The starting design is an 85-residue helical minibinder set against the Rho-GAP domain of human Rho GTPase-activating protein 25. All structures and binding changes described here are computational predictions, not experimental observations.

Target sequence: QRLDETVAYEQKFGPHLVPILVEKCAEFILEHGRNEEGIFRLPGQDNLVKQLRDAFDAGERPSFDRDTDVHTVASLLKLYLRDLPEPVVPWSQYEGFLLCGQLTNADEAKAQQELMKQLSILPRDNYSLLSYICRFLHEIQLNCAVNKMSVDNLATVIGVNLIRSKVEDPAVIMRGTPQIQRVMTMMIRDHEVLF

Starting binder sequence: MKERVEELIKRLEDIYESYKRKVEREIEKNPEDEEYVDKLGNALYLAKYLLDIGKSKLRRVLATGDLRYEREGKKFIRALEEVAQ

A model of the two together, with the target as the first chain:
């Protein structure tokens, strides 16, 4: 299901600016996973991730309890972002976002200026979700001394799910990943200025 | 050829699991070297990402019979071998 379809459908459950699945995952991870070593890098249980994903897809609203593995919830969030028919950063803006990553080496001010331009072009629902994720990841990295997830690590593990090449070629993926990390790091670090 | 495709999926999984154990051992040697641990963590995550896509391509062969997905899946085996070096 497309992002805009999900957000529109879920308005009947309240004024949700982002998918309910994303809200539930982020809230649980902030409450129970801030200090979990390797959060977002370490995998959850694949069978449970699939089970939870199927429940959300069926229109159920499963709850997480205190016994729910935070790595499974993190894996569910990443799976949702990766499985969107079109990624949060639309394919038409893939090259623009990668350019922002490339520019950080030579001219960070120009990189930031170009990034603000790209963000202004995003459809409303995409902008809202990207902003939410960046704020959420900023909160997680504040505990990096304990959870061992630097802003650069979070940028990599989440960024490849938000900014994806339409061409699923491993050479393209390997070349793009460093630039995805760079632009994602800027968005997490500077989210209050950029959004 | 169901057996052939399942062997390719197993090969992807074996490469990844072997690399994962290698990375975990390297991290255990000096977990306090944060920069090196970050580098290894990112490399392992890229390997996992390639594994997932490669398996998805190969499973599509089983579901559809379309051998283009087998060729694509083999590219991911080669890429994963390269990353795991």

Binder helix 2 supplies most of the interface. Its D38 and N42 meet a polar patch around target N153, its Y45 and Y49 lie against target V157 and V160, and its D52 and K57 form salt bridges with target R82 and E168. Helix 3 covers target P170, I173 and M174. Each design below is made from, and compared with, the best one so far, called the parent.

## Design 1: N42H

Binder N42 hydrogen-bonds to target N153 and rests against T156. Our model estimates that N42H diminishes binding. The histidine bonds to target T156 and Q181 instead, while binder D38 loses its bond to target S150, suggesting that the ring disturbs this polar patch.

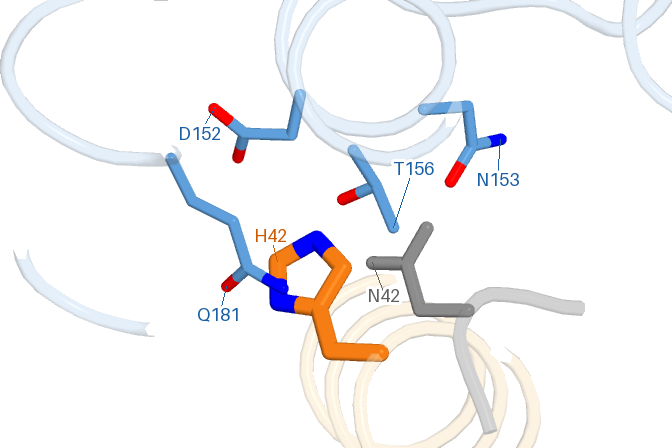
N42H near target D152, N153, T156 and Q181, with the old side chain gray, the new one orange and target residues blue. The close-ups each come from a single predicted structure, whose polar contacts are dashed; the text counts only contacts that most of the models share.

## Design 2: D52V

Binder D52 pairs with target R82. The D52V design is predicted to bind more weakly than the parent. Valine finds no lasting partner, probably because a short, uncharged side chain offers little to the arginine.

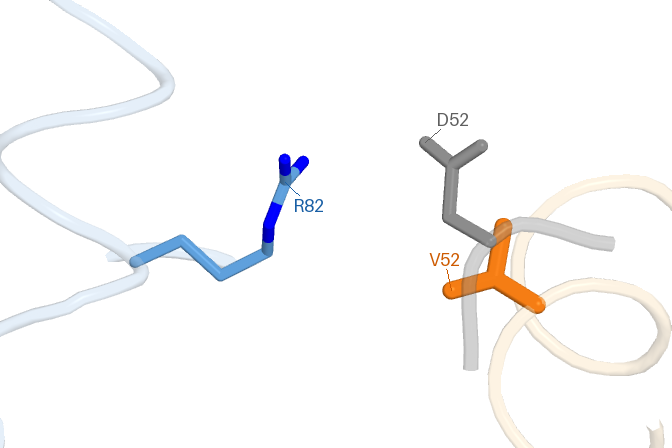
D52V beside target R82.

## Design 3: D38E

Binder D38 hydrogen-bonds to target S150 and, through its backbone, to N153. Where D38E is made, predicted affinity slips. Glutamate still reaches target S150 but comes close to D152, so the extra length may introduce charge repulsion.

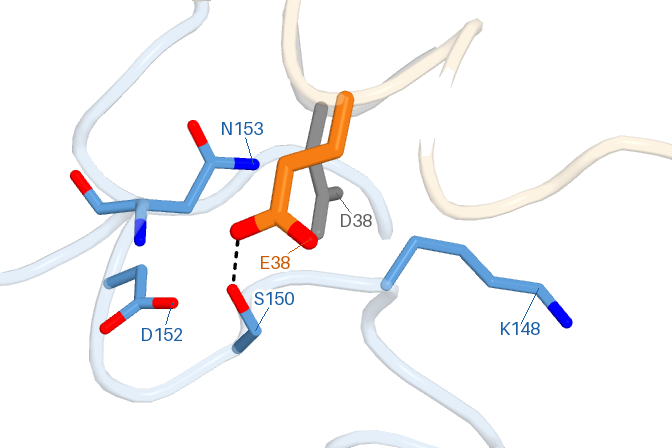
D38E with target K148, S150, D152 and N153.

## Design 4: K29E+L46N+V61M

Binder L46, on helix 2, grazes target I173, M174 and T177, whereas binder K29 and V61 make no consistent contact. Our model estimates that K29E+L46N+V61M leaves binding about the same, and the parent is retained. The asparagine only brushes target T156 and T177, and the other two residues remain unengaged.

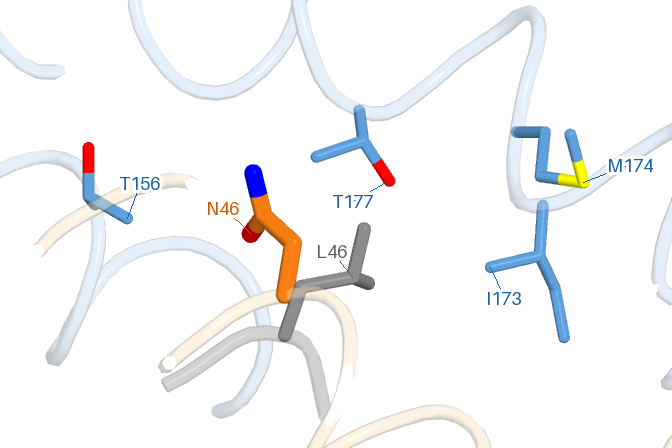
L46N with target T156, I173, M174 and T177.

## Design 5: Y49D

Binder Y49 lies on target V160 and I173 and bonds to the V160 backbone. With Y49D, the binder is expected to bind more weakly than the parent. Aspartate takes over the salt bridge to target R82 from binder D52, which probably leaves the lost nonpolar packing uncompensated.

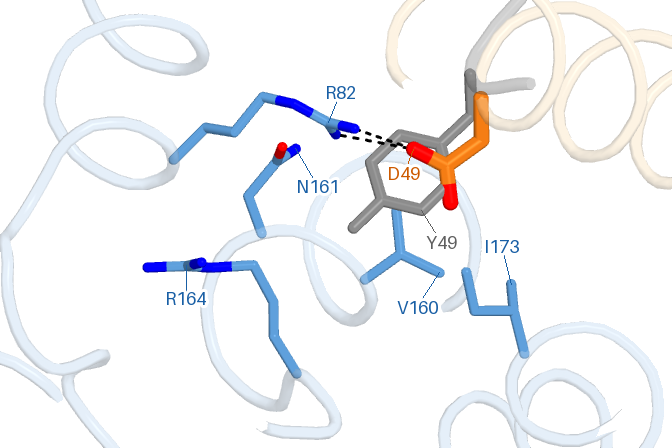
Y49D among target R82, V160, N161, R164 and I173.

## Design 6: K57F

Binder K57 both leans on target E168 and pairs with its charge. Where K57F is made, predicted affinity is preserved, and the mutation is not kept. Phenylalanine maintains the packing alone, implying that this salt bridge is dispensable.

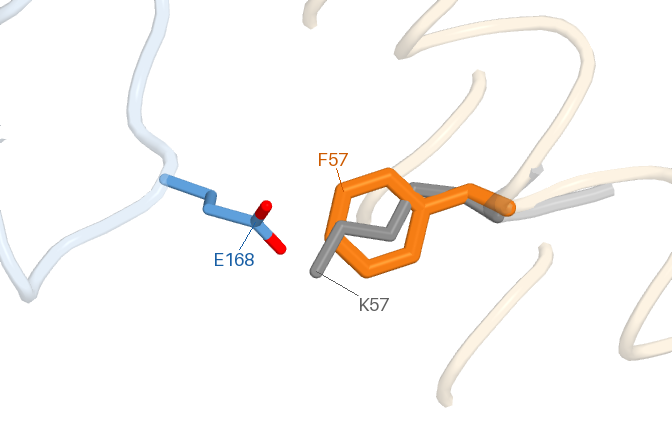
K57F beside target E168.

## Design 7: K75W

Binder K75, on helix 3, forms a salt bridge with target D169 and touches P170. Our model estimates that K75W hardly changes binding, so the parent stays. Tryptophan still covers target P170, which may matter more than the charge.

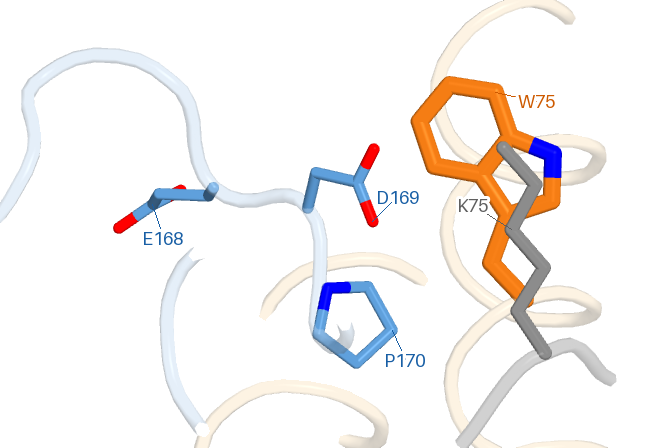
K75W with target E168, D169 and P170.

## Design 8: L46S

Binder L46 sits just within reach of target I173, M174 and T177. The L46S design is computed to bind more weakly than the parent. Serine retains only a glancing contact with target T177 and may be too small for the space.

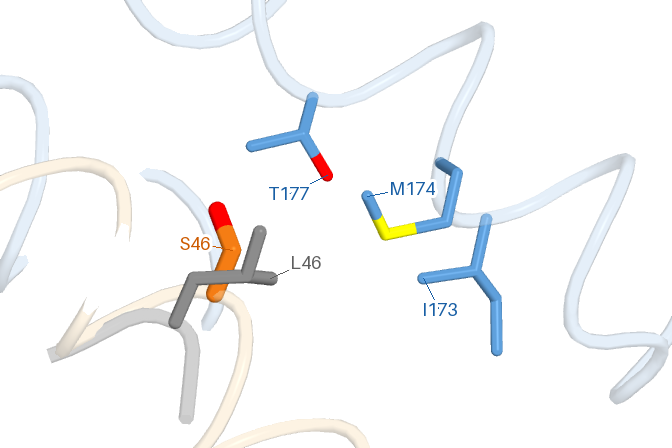
L46S with target I173, M174 and T177.

## Design 9: D38T+K57R+K75R

Binder D38 engages target S150 and N153, while binder K57 and K75 pair with target E168 and D169. Where D38T+K57R+K75R is made, modelled affinity falls. All three replacements keep those partners, so the contacts do not explain the loss.

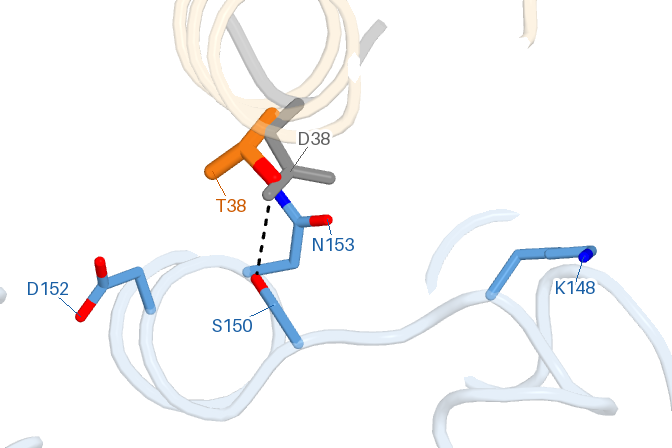
D38T with target K148, S150, D152 and N153.

## Design 10: D38Q+N42H+D52W

Binder D38 and N42 both bond to target N153, and binder D52 pairs with target R82. Our model estimates that D38Q+N42H+D52W diminishes binding. Glutamine and histidine leave target N153 and bond to D152, while tryptophan lies on R82 without a salt bridge. N42H is unfavorable alone, but each mutation's share here is unresolved.

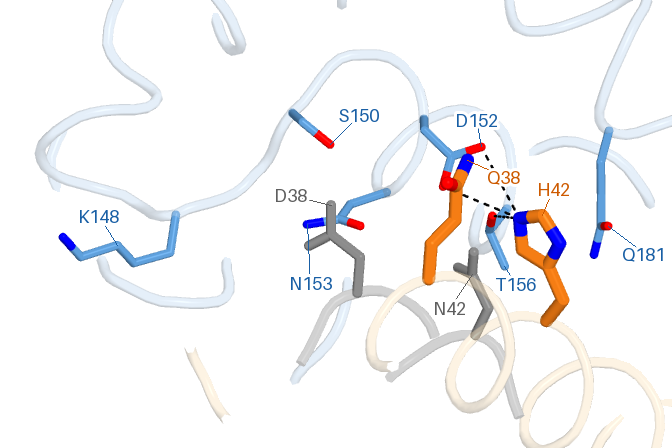
N42H and D38Q with target S150, D152, N153, T156 and Q181.

## Design 11: A47M

Binder A47, on helix 2, has no persistent contact with the target. The A47M design is predicted to bind more strongly than the parent and replaces it. Methionine makes no steady contact either, but binder L50 gains packing against target I173, and binder N42 against target N153. Other contacts lapse, including the salt bridge to target R82. The benefit is presumably indirect, perhaps through how the helices settle.

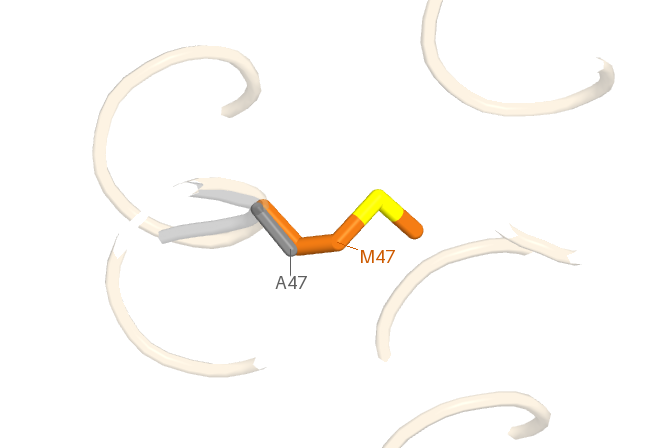
A47M, with no target residue near enough to be drawn.

## Design 12: D38N+M47R+I53V

In the new parent, binder D38 bonds to target N153, binder I53 touches target E168, and binder M47 has no target partner. Where D38N+M47R+I53V is made, predicted affinity drops sharply. Asparagine and valine keep those partners and arginine gains none, so direct contacts offer no explanation. A charge at position 47 may upset packing that methionine supports.

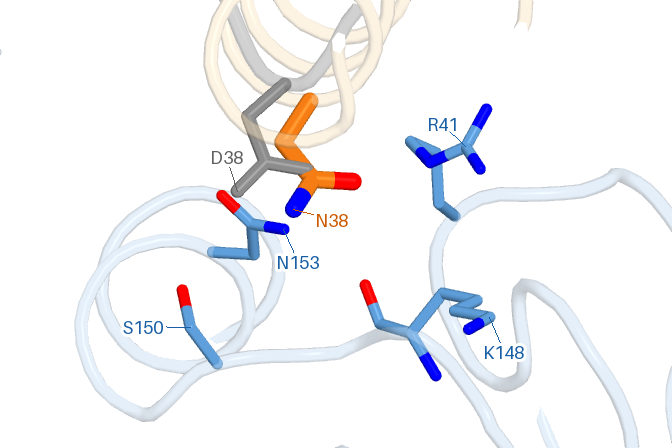
D38N with target R41, K148, S150 and N153.

## Design 13: D38N+G41L+I53V

Binder G41 scarcely reaches target R41, while binder D38 and I53 contact target N153 and E168. Our model estimates that D38N+G41L+I53V boosts binding slightly, and all three mutations are carried forward. Leucine lies against target R41, asparagine bonds to both R41 and N153, and valine stays on E168. The added contact with the arginine may help, although no mutation is isolated. The contrast with design 12 casts suspicion on M47R, but G41L also differs between the two.

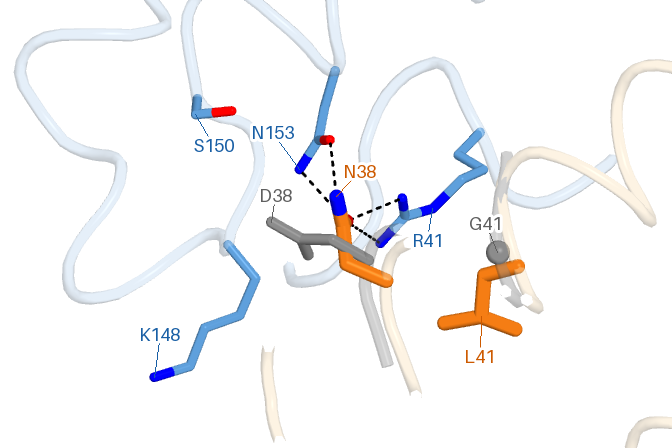
D38N and G41L with target R41, K148, S150 and N153.

## Design 14: K75R

Binder K75 still contacts target D169 and P170. The K75R design is expected to bind about as strongly as the parent and is not adopted. Arginine reproduces both the salt bridge and the packing, consistent with a tolerant position.

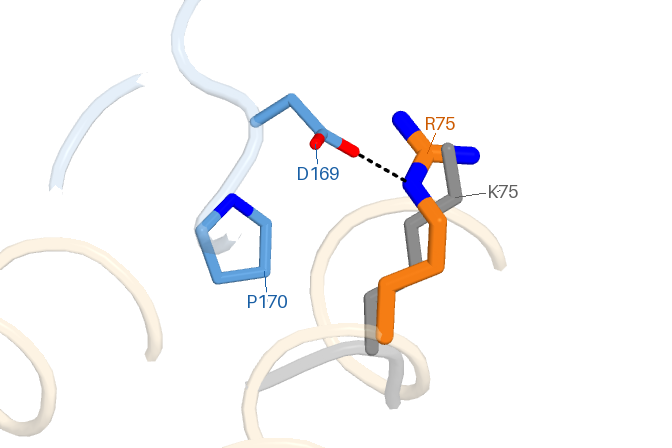
K75R with target D169 and P170.

## Design 15: L46N

Binder L46 now rests against target T156 and T177. Where L46N is made, predicted affinity climbs slightly, and this design becomes the parent. Asparagine stays against target T177, while binder N38 trades its bond to target R41 for packing on N153. An amide may suit this threonine-lined site while filling more space than serine. The effect may depend on context, since design 4 includes the same mutation without a gain.

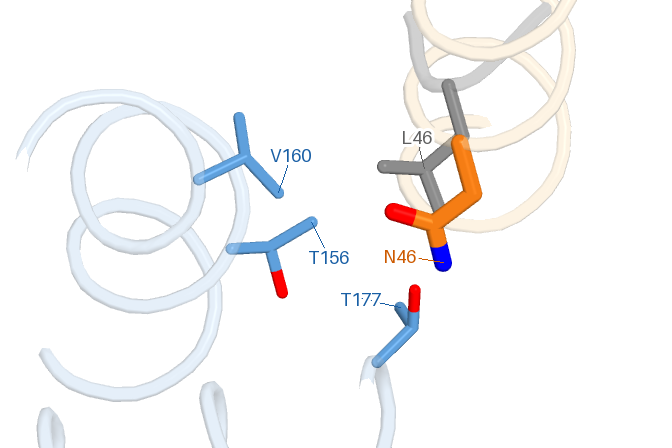
L46N with target T156, V160 and T177.

## Design 16: A79S

Binder A79, on helix 3, sits against target P170. Our model estimates that A79S leaves binding essentially unchanged, and alanine is retained. Serine adds hydrogen bonds to target D169 and the A171 backbone, but binder K75 loses its salt bridge to that aspartate, so the changes may cancel.

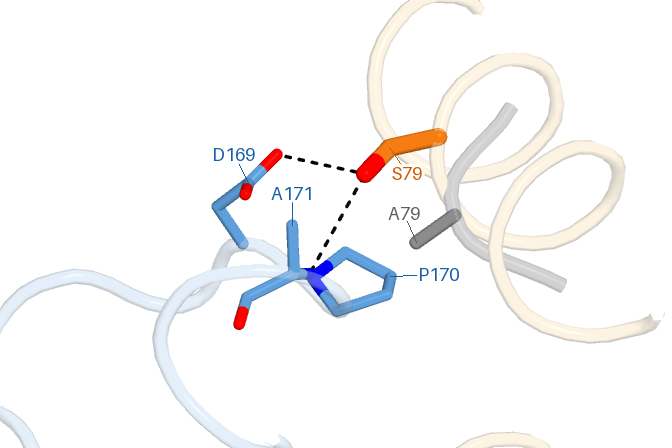
A79S with target D169, P170 and A171, the old binder overlaid on the new pose.

## Design 17: K29E+N38D+L80F

Binder N38 bonds to target N153, whereas binder K29 (helix 1) and L80 (helix 3) lack stable target contacts. With K29E+N38D+L80F, computed affinity is preserved, and the parent stands. Aspartate keeps the bond to target N153 and pairs with R41, while the other two residues stay unengaged. Either aspartate or asparagine appears acceptable here.

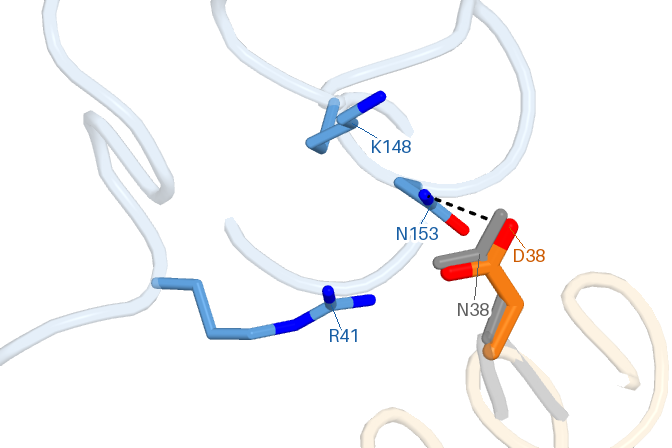
N38D with target R41, K148 and N153.

## Design 18: Y45W

Binder Y45 lies on target V157 and hydrogen-bonds to its backbone and to K78. The Y45W design is predicted to bind more weakly than the parent. Tryptophan spreads over target K78, T156 and V157 and bonds to the T156 backbone, but both original hydrogen bonds disappear, as does that between binder N42 and target N153. Broader packing apparently cannot replace the tyrosine's polar fit.

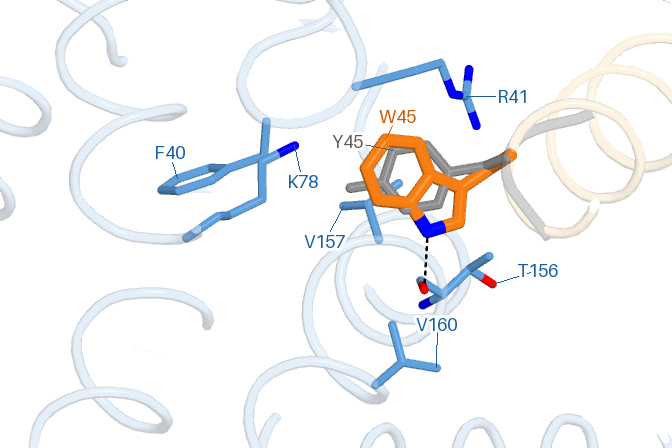
Y45W among target F40, R41, K78, T156, V157 and V160.

## The resulting binder

The best design overall is design 15, which carries D38N+G41L+L46N+A47M+I53V. It is predicted to bind far more strongly than the starting design, and its interface is modelled with confidence.

Final binder sequence: MKERVEELIKRLEDIYESYKRKVEREIEKNPEDEEYVNKLLNALYNMKYLLDVGKSKLRRVLATGDLRYEREGKKFIRALEEVAQ

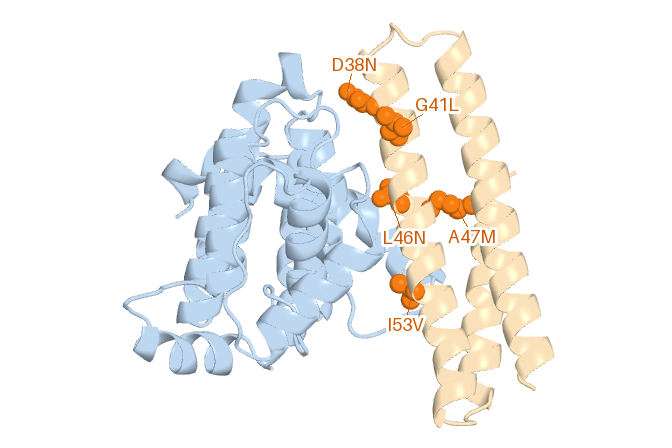
The whole final complex, with the target pale blue, the binder pale orange and side chains that differ from the start as orange spheres.

## What the target favors

The predictions favor a binder whose helix 2 presents tyrosines at 45 and 49 to target V157, V160 and I173. They prefer short polar side chains facing target N153, namely aspartate or asparagine at 38 and asparagine at 42, and aspartate at 52 opposite target R82. Binder L50, F76, A79 and V83 cover the nonpolar patch of target P170, I173 and M174, although only position 79 is varied. Methionine is favored at 47 despite lacking direct contact, asparagine is marginally preferred at 46 in the final context, and binder L41 and V53 are supported only in combination with N38. Positions 57 and 75 accept aromatic residues in place of lysine.

The predictions argue against glutamate at binder position 38, histidine at 42, tryptophan at 45, serine at 46, aspartate at 49, valine at 52 and, less certainly, arginine at 47.